# Substitutions in a nanobody designed against a Peptidase M15C protein

The starting design was a nanobody (VHH) modelled with all three complementarity-determining regions (CDRs) against a loop-rich surface of its target, a Peptidase M15C domain-containing protein from Bacillaceae.

Target sequence: MAIKLQTLLNSADECMGSGMNPIVKETMLEVVKLAYEEGIMVRITLGHRSFSQQAQLYGHGRTDKSKPIVTYAKPGQSLYNYGLAVDFVIVGDDGRRAMWTDDKKWTRVAVIAKSLGFVWGGDFSLFKDIPHLEMTGGLSIRNLQQGWRPRLISRIRDQKEDGQ

Starting nanobody: QVQLQESGGGLVQAGGSLRLSCAASGRTDGRLTMAWFRQTPGKEREFVAAINRFFGSTLYADSVKGRLTISRGNAKNTVSLQMNVLKPDDTAVYYCAAFRIVGGLLYTYWGQGTQVTVSS

Structure prediction before any mutation:
């Protein structure tokens, strides 16, 4: 029995949270919708990560020696801290099992996402980050730490208006 | 948590062959990139080869190209390192490694290592 689109959209919205850049969240929900229309079920596994959550993760292998080091990004040094990155996963028709081996579906979702302005971690040259999507508006981490924020515009309505 | 277990090490004469295997267990998924490193006493671990499970692509250190081949093993969640035309300089402890990226975090897992000794 196939999962309903609205169920996927509701859980994606909840997972991304209120700390997301609103254009990034809106655009990712459209990716979920467009993928669904092609028979590809997408869940979101991470959206916004607060500065305090980043501090806790940075403490792994440093102040919490029971855990390994997992990041060199201090609070404010991760795109997730600014709501400019999300992780997705492709799931089966019932919405339960992650499907890591279906690279055609993963690539197809990435094409949809890139057409709406995302950069895909599967295109990174060294450590590819297959679930990762980001939209920075051309700003670096240094720019964000200095207080700059991207002026993102929705590409969703431009696509729909072309069908006049 | 991922656990890694190497096997296949041992003593071999120069010009011979060995096949190392590494099995991953625990929280394995399709995001793991698996790799081999090696270490001689007094030196840091040296990258040997990696295989990306999602794309199937491989990467090799220049020092081993043409002689060593990383591939998927016969069993689920295994990788192999076929080592041909072995030289005394290939003597080292060989470590299996796995890497996972989750939300921009890099999780690295190491096996305990297996000794390869190449006699002249």
């Amino acid at each position: 029995m196939a999962i309903k689109l609205q169920t996927l959209l509701n859980s994606a919205d909840e997972c991304m949270g209120s700390g997301m850049n609103p254009i990034v969240k809106e655009t990712m929900l459209e990716v979920v919708k467009l993928a669904y229309e092609e028979g590809i079920m997408v869940r979101i596994t991470l959206g916004h990560r607060s500065f305090s959550q980043q501090a806790q993760l940075y403490g792994h292998g440093r102040t919490d020696k029971s855990k390994p080091i997992v990041t060199y990004a201090k609070p404010g040094q991760s795109l997730y801290n600014y709501g400019l990155a999300v992780d997705f996963v492709i799931v089966g028709d019932d919405g339960r099992r992650a499907m890591w081996t279906d690279d055609k579906k993963w690539t197809r979702v990435a094409v949809i996402a890139k057409s709406l302005g995302f950069v895909w971690g599967g295109d990174f040259s060294l450590f590819k980050d297959i679930p990762h999507l980001e939209m920075t508006g051309g700003l670096s981490i240094r720019n964000l730490q200095q207080g700059w924020r991207p002026r993102l515009i929705s590409r969703i309505r431009d696509q729909k208006e072309d069908g006049q | 948590q991922v656990q890694l277990q190497e096997s296949g090490g041992g003593l071999v004469q120069a010009g011979g062959s060995l096949r190392l295997s590494c099995a991953a267990s625990g929280r394995t998924d399709g995001r793991l990139t698996m790799a081999w490193f090696r270490q001689t006493p007094g030196k840091e671990r040296e990258f040997v080869a990696a295989i990306n499970r999602f794309f199937g692509s491989t990467l090799y250190a220049d020092s081993v190209k043409g002689r060593l081949t990383i591939s998927r093993g016969n069993a689920k969640n295994t990788v192999s390192l076929q080592m041909n035309v072995l030289k005394p300089d290939d003597t080292a402890v060989y470590y299996c490694a796995a890497f996972r990226i989750v939300g921009g975090l890099l999780y690295t897992y190491w096996g305990q290592g297996t000794q390869v000794t190449v006699s002249s």

Numbering is sequential along each chain, and residues belong to the nanobody unless labelled as the target's. CDR1 rested on target Trp100, while Phe54 and Phe55 of CDR2 lay against target Trp106, Trp120 and Ile130. CDR3 reached from target Phe127 to target Val70, making backbone hydrogen bonds along the way. All structures and effects of substitutions came from computational prediction, and none was measured.

## Step 1: Ile101→Asn and Tyr107→Phe

In CDR3, Ile101 touched target Phe127 and Asp129, and Tyr107 touched target Val70. The calculation disfavored the pair, leaving the start as the working design. Phe107 kept its contact, while Asn101 hydrogen-bonded to the backbone of target Lys128 but left target Phe127. That bond may not have repaid the loss of nonpolar packing or of the tyrosine hydroxyl.

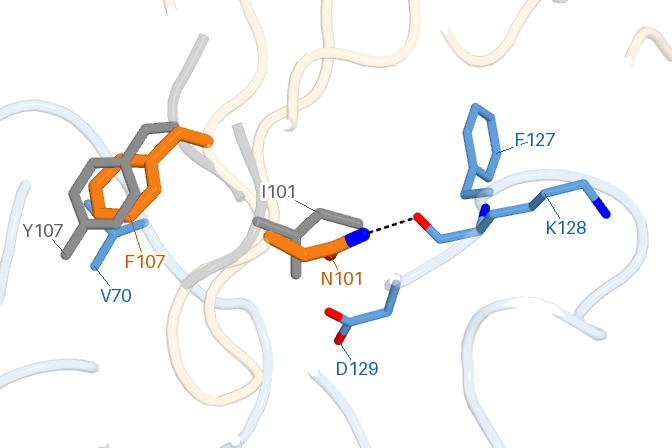
Ile101→Asn and Tyr107→Phe, old side chains gray and new ones orange, with target Val70, Phe127, Lys128 and Asp129 in blue. In every panel, a dashed line is a polar contact in that particular model; the text goes by what most predictions agree on, which may be fewer bonds.

## Step 2: Gly103→Ser and Leu105→Asn

The backbone of Gly103 in CDR3 hydrogen-bonded to target Arg49 and Asp87, and Leu105 lay against target Leu57, Val70 and Thr71. Predicted binding was sharply reduced, and the pair was dropped. No reliable pose emerged. Polar asparagine plausibly suited the leucine's largely nonpolar site poorly, although serine's effect was not separated.

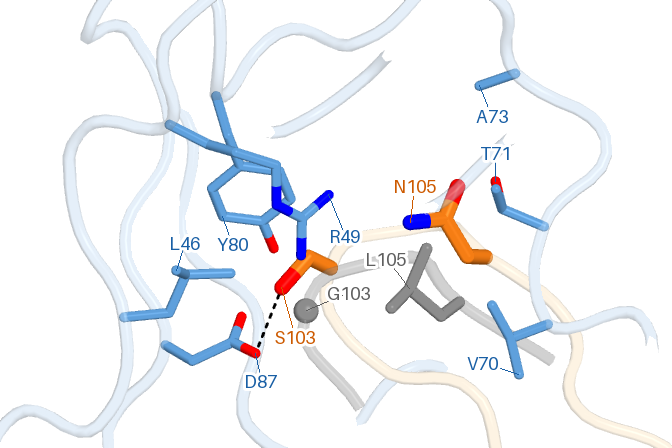
Gly103→Ser and Leu105→Asn near target Arg49, Val70, Thr71 and Asp87.

## Step 3: Gly30→Lys and Phe54→Trp

Gly30 in CDR1 only grazed target Trp100, whereas Phe54 contacted target Asp103, Trp106 and Ile130. Predicted binding improved, and this became the working design. Lys30 formed a salt bridge with target Asp103, and Trp54 added target Trp100 to the earlier contacts. Either the charge pairing or the larger ring could have helped.

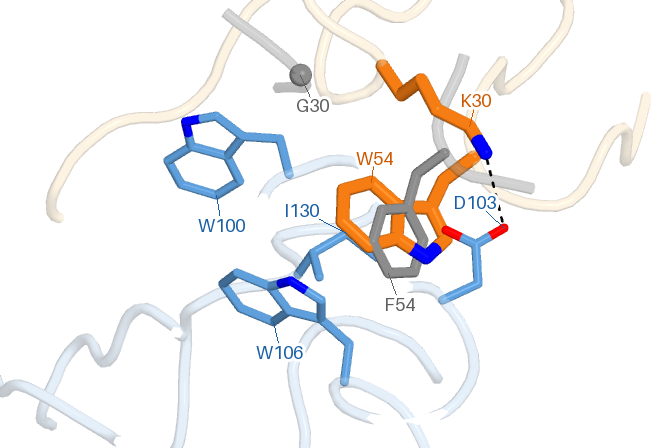
Gly30→Lys and Phe54→Trp with target Trp100, Asp103, Trp106 and Ile130.

## Step 4: Lys30→Ala

Alanine replaced the lysine paired with target Asp103. Predicted binding was essentially unchanged, and Lys30 stayed. Ala30 merely brushed target Trp100, so the salt bridge appeared dispensable, making Trp54 the likelier source of the preceding gain.

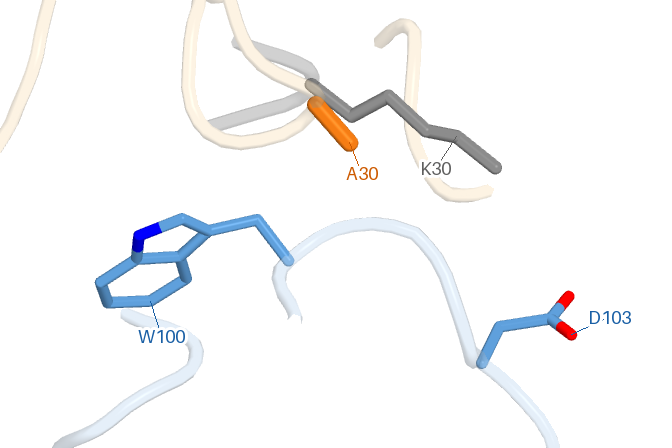
Lys30→Ala beside target Trp100 and Asp103.

## Step 5: Gly103→Leu

Gly103 had met target Arg49 and Asp87 through its backbone alone. The calculation showed no real preference, so glycine remained. Leu103 packed against target Thr45 and Leu46 but lost the bond to target Asp87. There was apparently room for a side chain, with gains and losses perhaps cancelling.

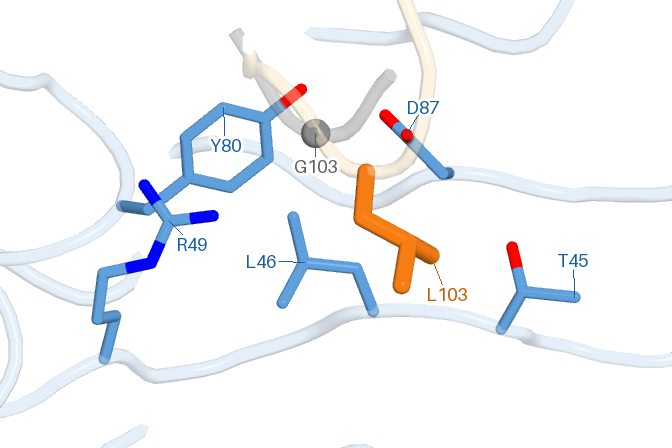
Gly103→Leu among target Thr45, Leu46, Arg49 and Asp87.

## Step 6: Leu106→Asp

Leu106 in CDR3 shared a backbone hydrogen bond with target Val70. Aspartate was strongly disfavored and was not kept. The bond survived, so the contacts did not explain the result. One possibility is that a charge here disturbed the loop or was costly to shield from water.

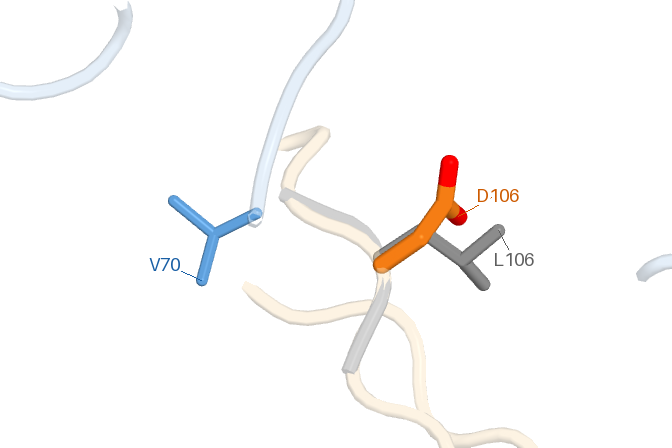
Leu106→Asp next to target Val70.

## Step 7: Phe55→Ile

The ring of Phe55 touched target Trp120, Gly122, Lys128 and Ile130. Isoleucine reduced predicted binding and was discarded. It reached only target Lys128, and neighboring Trp54 lost contact with target Trp100. The shorter, branched side chain probably could not cover the same surface.

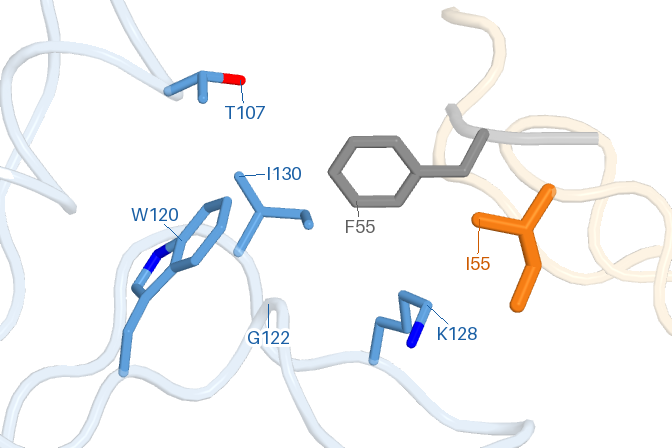
Phe55→Ile with target Trp120, Gly122, Lys128 and Ile130.

## Step 8: Asn52→Lys and Phe99→Gly

Asn52 in CDR2 rested on target Lys128, and Phe99 in CDR3 on target Phe127. A large reduction in predicted binding left the working design as it was. Lys52 touched both target residues and hydrogen-bonded to the target Lys128 backbone, but Gly99 made no stable contact. Losing aromatic packing was a plausible cause, as was bringing two lysines together.

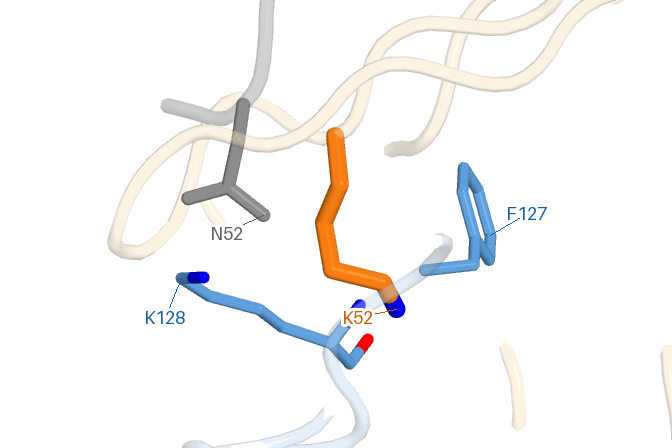
Asn52→Lys beside target Phe127 and Lys128.

## Step 9: Phe99→Tyr and Gly103→Pro

This step altered the ring on target Phe127 and the glycine bonded to target Arg49 and Asp87. The calculation heavily disfavored the pair, which was set aside. The nanobody could not be placed with confidence. Proline restricts the backbone and lacks an amide hydrogen, so it may have disrupted those bonds, though tyrosine could also have contributed.

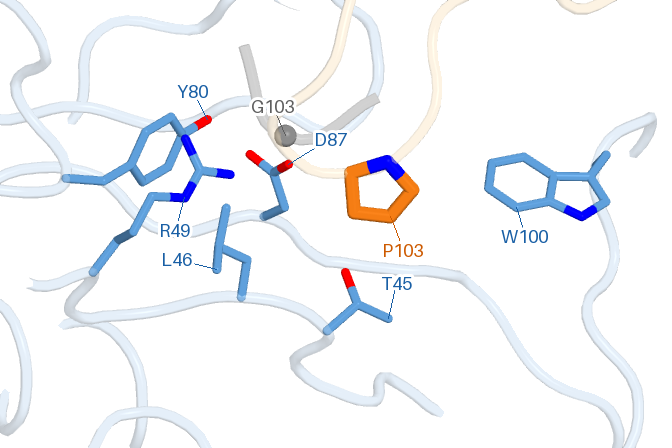
Gly103→Pro near target Thr45, Leu46, Arg49 and Asp87.

## Step 10: Asn52→Trp and Gly104→Pro

Asn52 contacted target Lys128, while Gly104 in CDR3 scarcely reached target Tyr80 and Asp129. Predicted binding was greatly reduced, and neither substitution was retained. With no dependable pose, the cause remained uncertain: tryptophan might have crowded the interface, or proline distorted the loop.

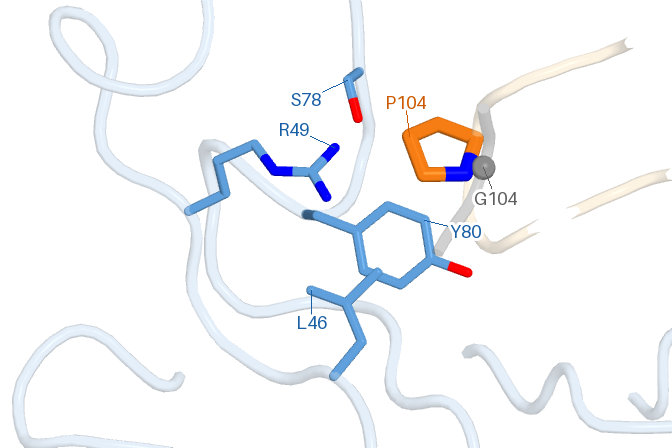
Gly104→Pro with target Leu46, Arg49, Ser78 and Tyr80.

## Step 11: Trp54→Ile and Leu105→Tyr

Trp54 lay against target Trp100, Asp103, Trp106 and Ile130, and Leu105 against target Leu57, Val70 and Thr71. The variant was strongly disfavored and went no further. Its placement was uncertain, but shrinking one side chain and enlarging the other could have spoiled the fit at either patch.

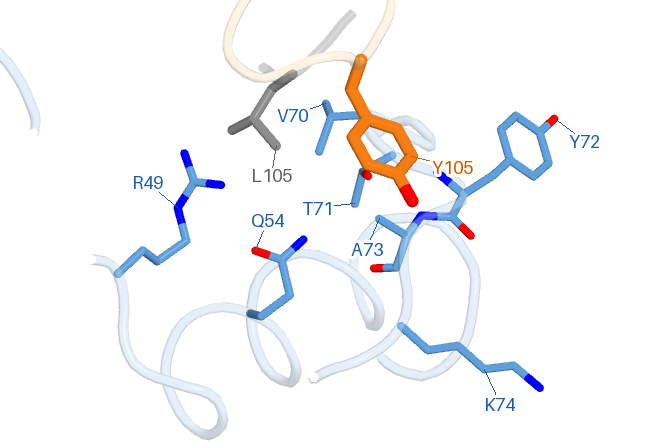
Leu105→Tyr, laid onto the earlier design's pose, near target Arg49, Val70 and Thr71.

## Step 12: Phe55→Tyr and Ile101→His

Phe55 occupied the patch around target Trp120 and Ile130, and Ile101 met target Phe127 and Asp129. Predicted binding fell steeply, so both original residues stayed. No trustworthy pose was found. Each substitution put polar atoms where a hydrocarbon had packed, possibly without suitable hydrogen-bond partners.

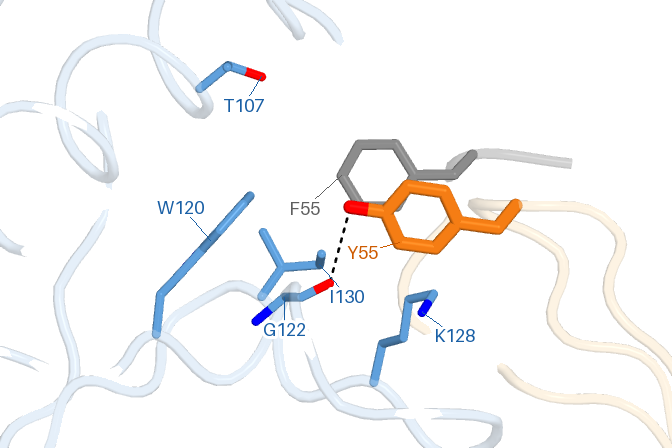
Phe55→Tyr among target Thr107, Trp120, Lys128 and Ile130.

## Step 13: Gly103→Asn

Asparagine replaced the glycine whose backbone held target Arg49 and Asp87. The calculation favored it, and it entered the working design. Asn103 preserved those bonds, packed against target Thr45 and Leu46, and hydrogen-bonded to that threonine. Unlike leucine, it filled the space without sacrificing the bond to target Asp87, which probably explained the difference.

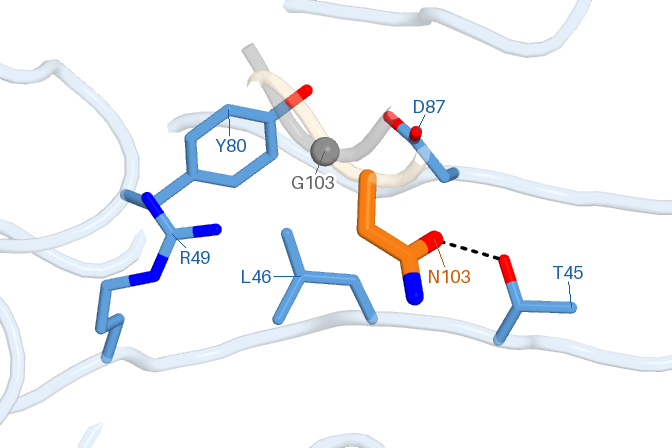
Gly103→Asn with target Thr45, Leu46, Arg49 and Asp87.

## Step 14: Lys30→Asn and Trp54→Arg

Lys30 paired with target Asp103, and Trp54 now touched target Trp100, Trp106 and Ile130. Predicted binding was much reduced, and the variant was rejected. It had no well-defined pose. Since position 30 had tolerated alanine, the likelier cause was a charged arginine replacing the ring in a hydrophobic patch.

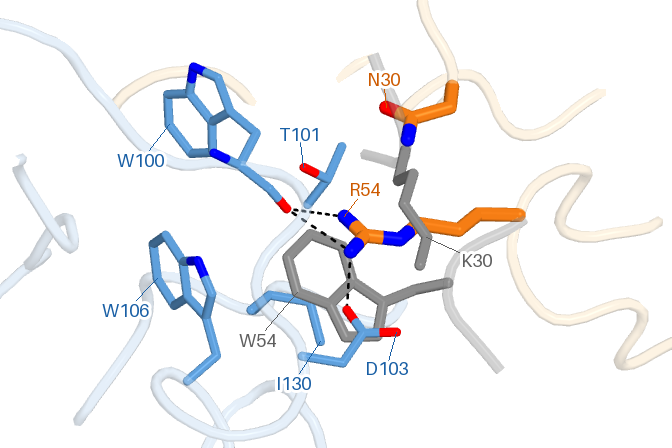
Lys30→Asn and Trp54→Arg near target Trp100, Asp103, Trp106 and Ile130.

## Step 15: Ser57→Trp and Leu106→Ile

Ser57 in CDR2 only skimmed target Lys128, and Leu106 was backbone-bonded to target Val70. Together the substitutions improved predicted binding, and both were carried forward. Ile106 kept the bond, Trp57 packed against target Phe127 and Lys128, and framework Phe47 also reached target Phe127. Fuller burial of that ring may have helped, although neither substitution was tested alone.

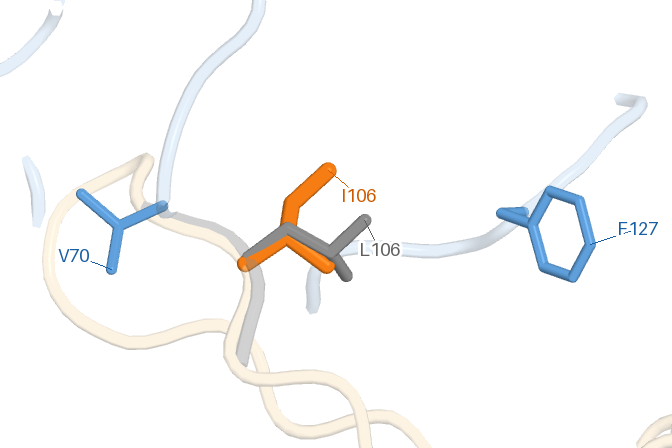
Leu106→Ile with target Val70 and Phe127.

## Step 16: Leu105→Met

Leu105 now contacted target Leu57 and Val70. Methionine was disfavored by the calculation, and leucine remained. Met105 touched the same residues, so the contacts offered no explanation; its greater flexibility may have carried a cost.

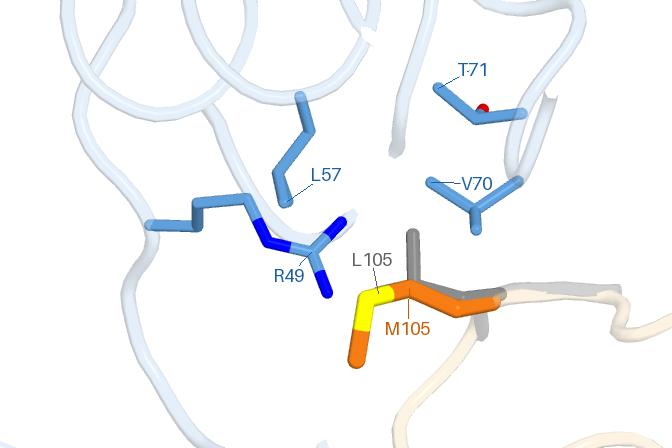
Leu105→Met beside target Arg49, Leu57, Val70 and Thr71.

## The final design and what the target favors

The best design came from step 15 and carried Gly30→Lys, Phe54→Trp, Ser57→Trp, Gly103→Asn and Leu106→Ile. Its predicted binding was greatly improved over the start, and its interface was modelled with confidence.

Final nanobody: QVQLQESGGGLVQAGGSLRLSCAASGRTDKRLTMAWFRQTPGKEREFVAAINRWFGWTLYADSVKGRLTISRGNAKNTVSLQMNVLKPDDTAVYYCAAFRIVNGLIYTYWGQGTQVTVSS

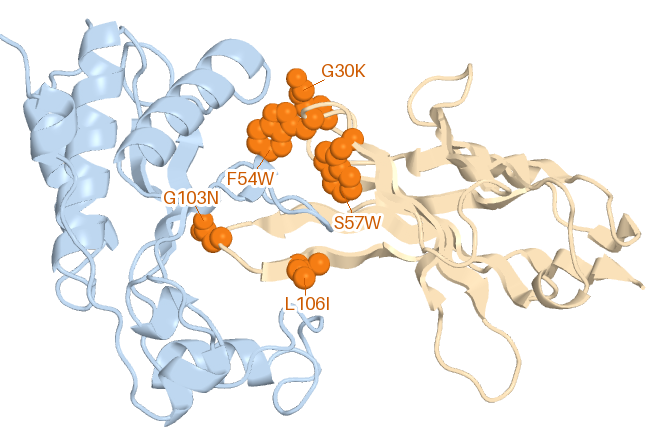
The final complex, with the target pale blue, the nanobody pale orange and the substituted side chains as orange spheres.

The predictions favor aromatic residues in CDR2: tryptophan at 54 against target Trp100, Trp106 and Ile130, and phenylalanine at 55 against target Trp120. They also favor a design that surrounds target Phe127 with nonpolar side chains, including Phe47, Trp57, Leu59 and Phe99, although Trp57 was assessed only alongside Ile106. The salt bridge from position 30 appears optional.

In CDR3, they favor asparagine at 103, which reaches target Thr45 while preserving the backbone bonds, leucine at 105 against target Leu57 and Val70, and an aliphatic residue at 106. They argue directly against isoleucine at 55, methionine at 105 and aspartate at 106. On the weaker evidence of paired substitutions, they also discourage proline at 103 or 104, loss of the ring at 54 or 99, and more polar replacements at 55, 101 or 105.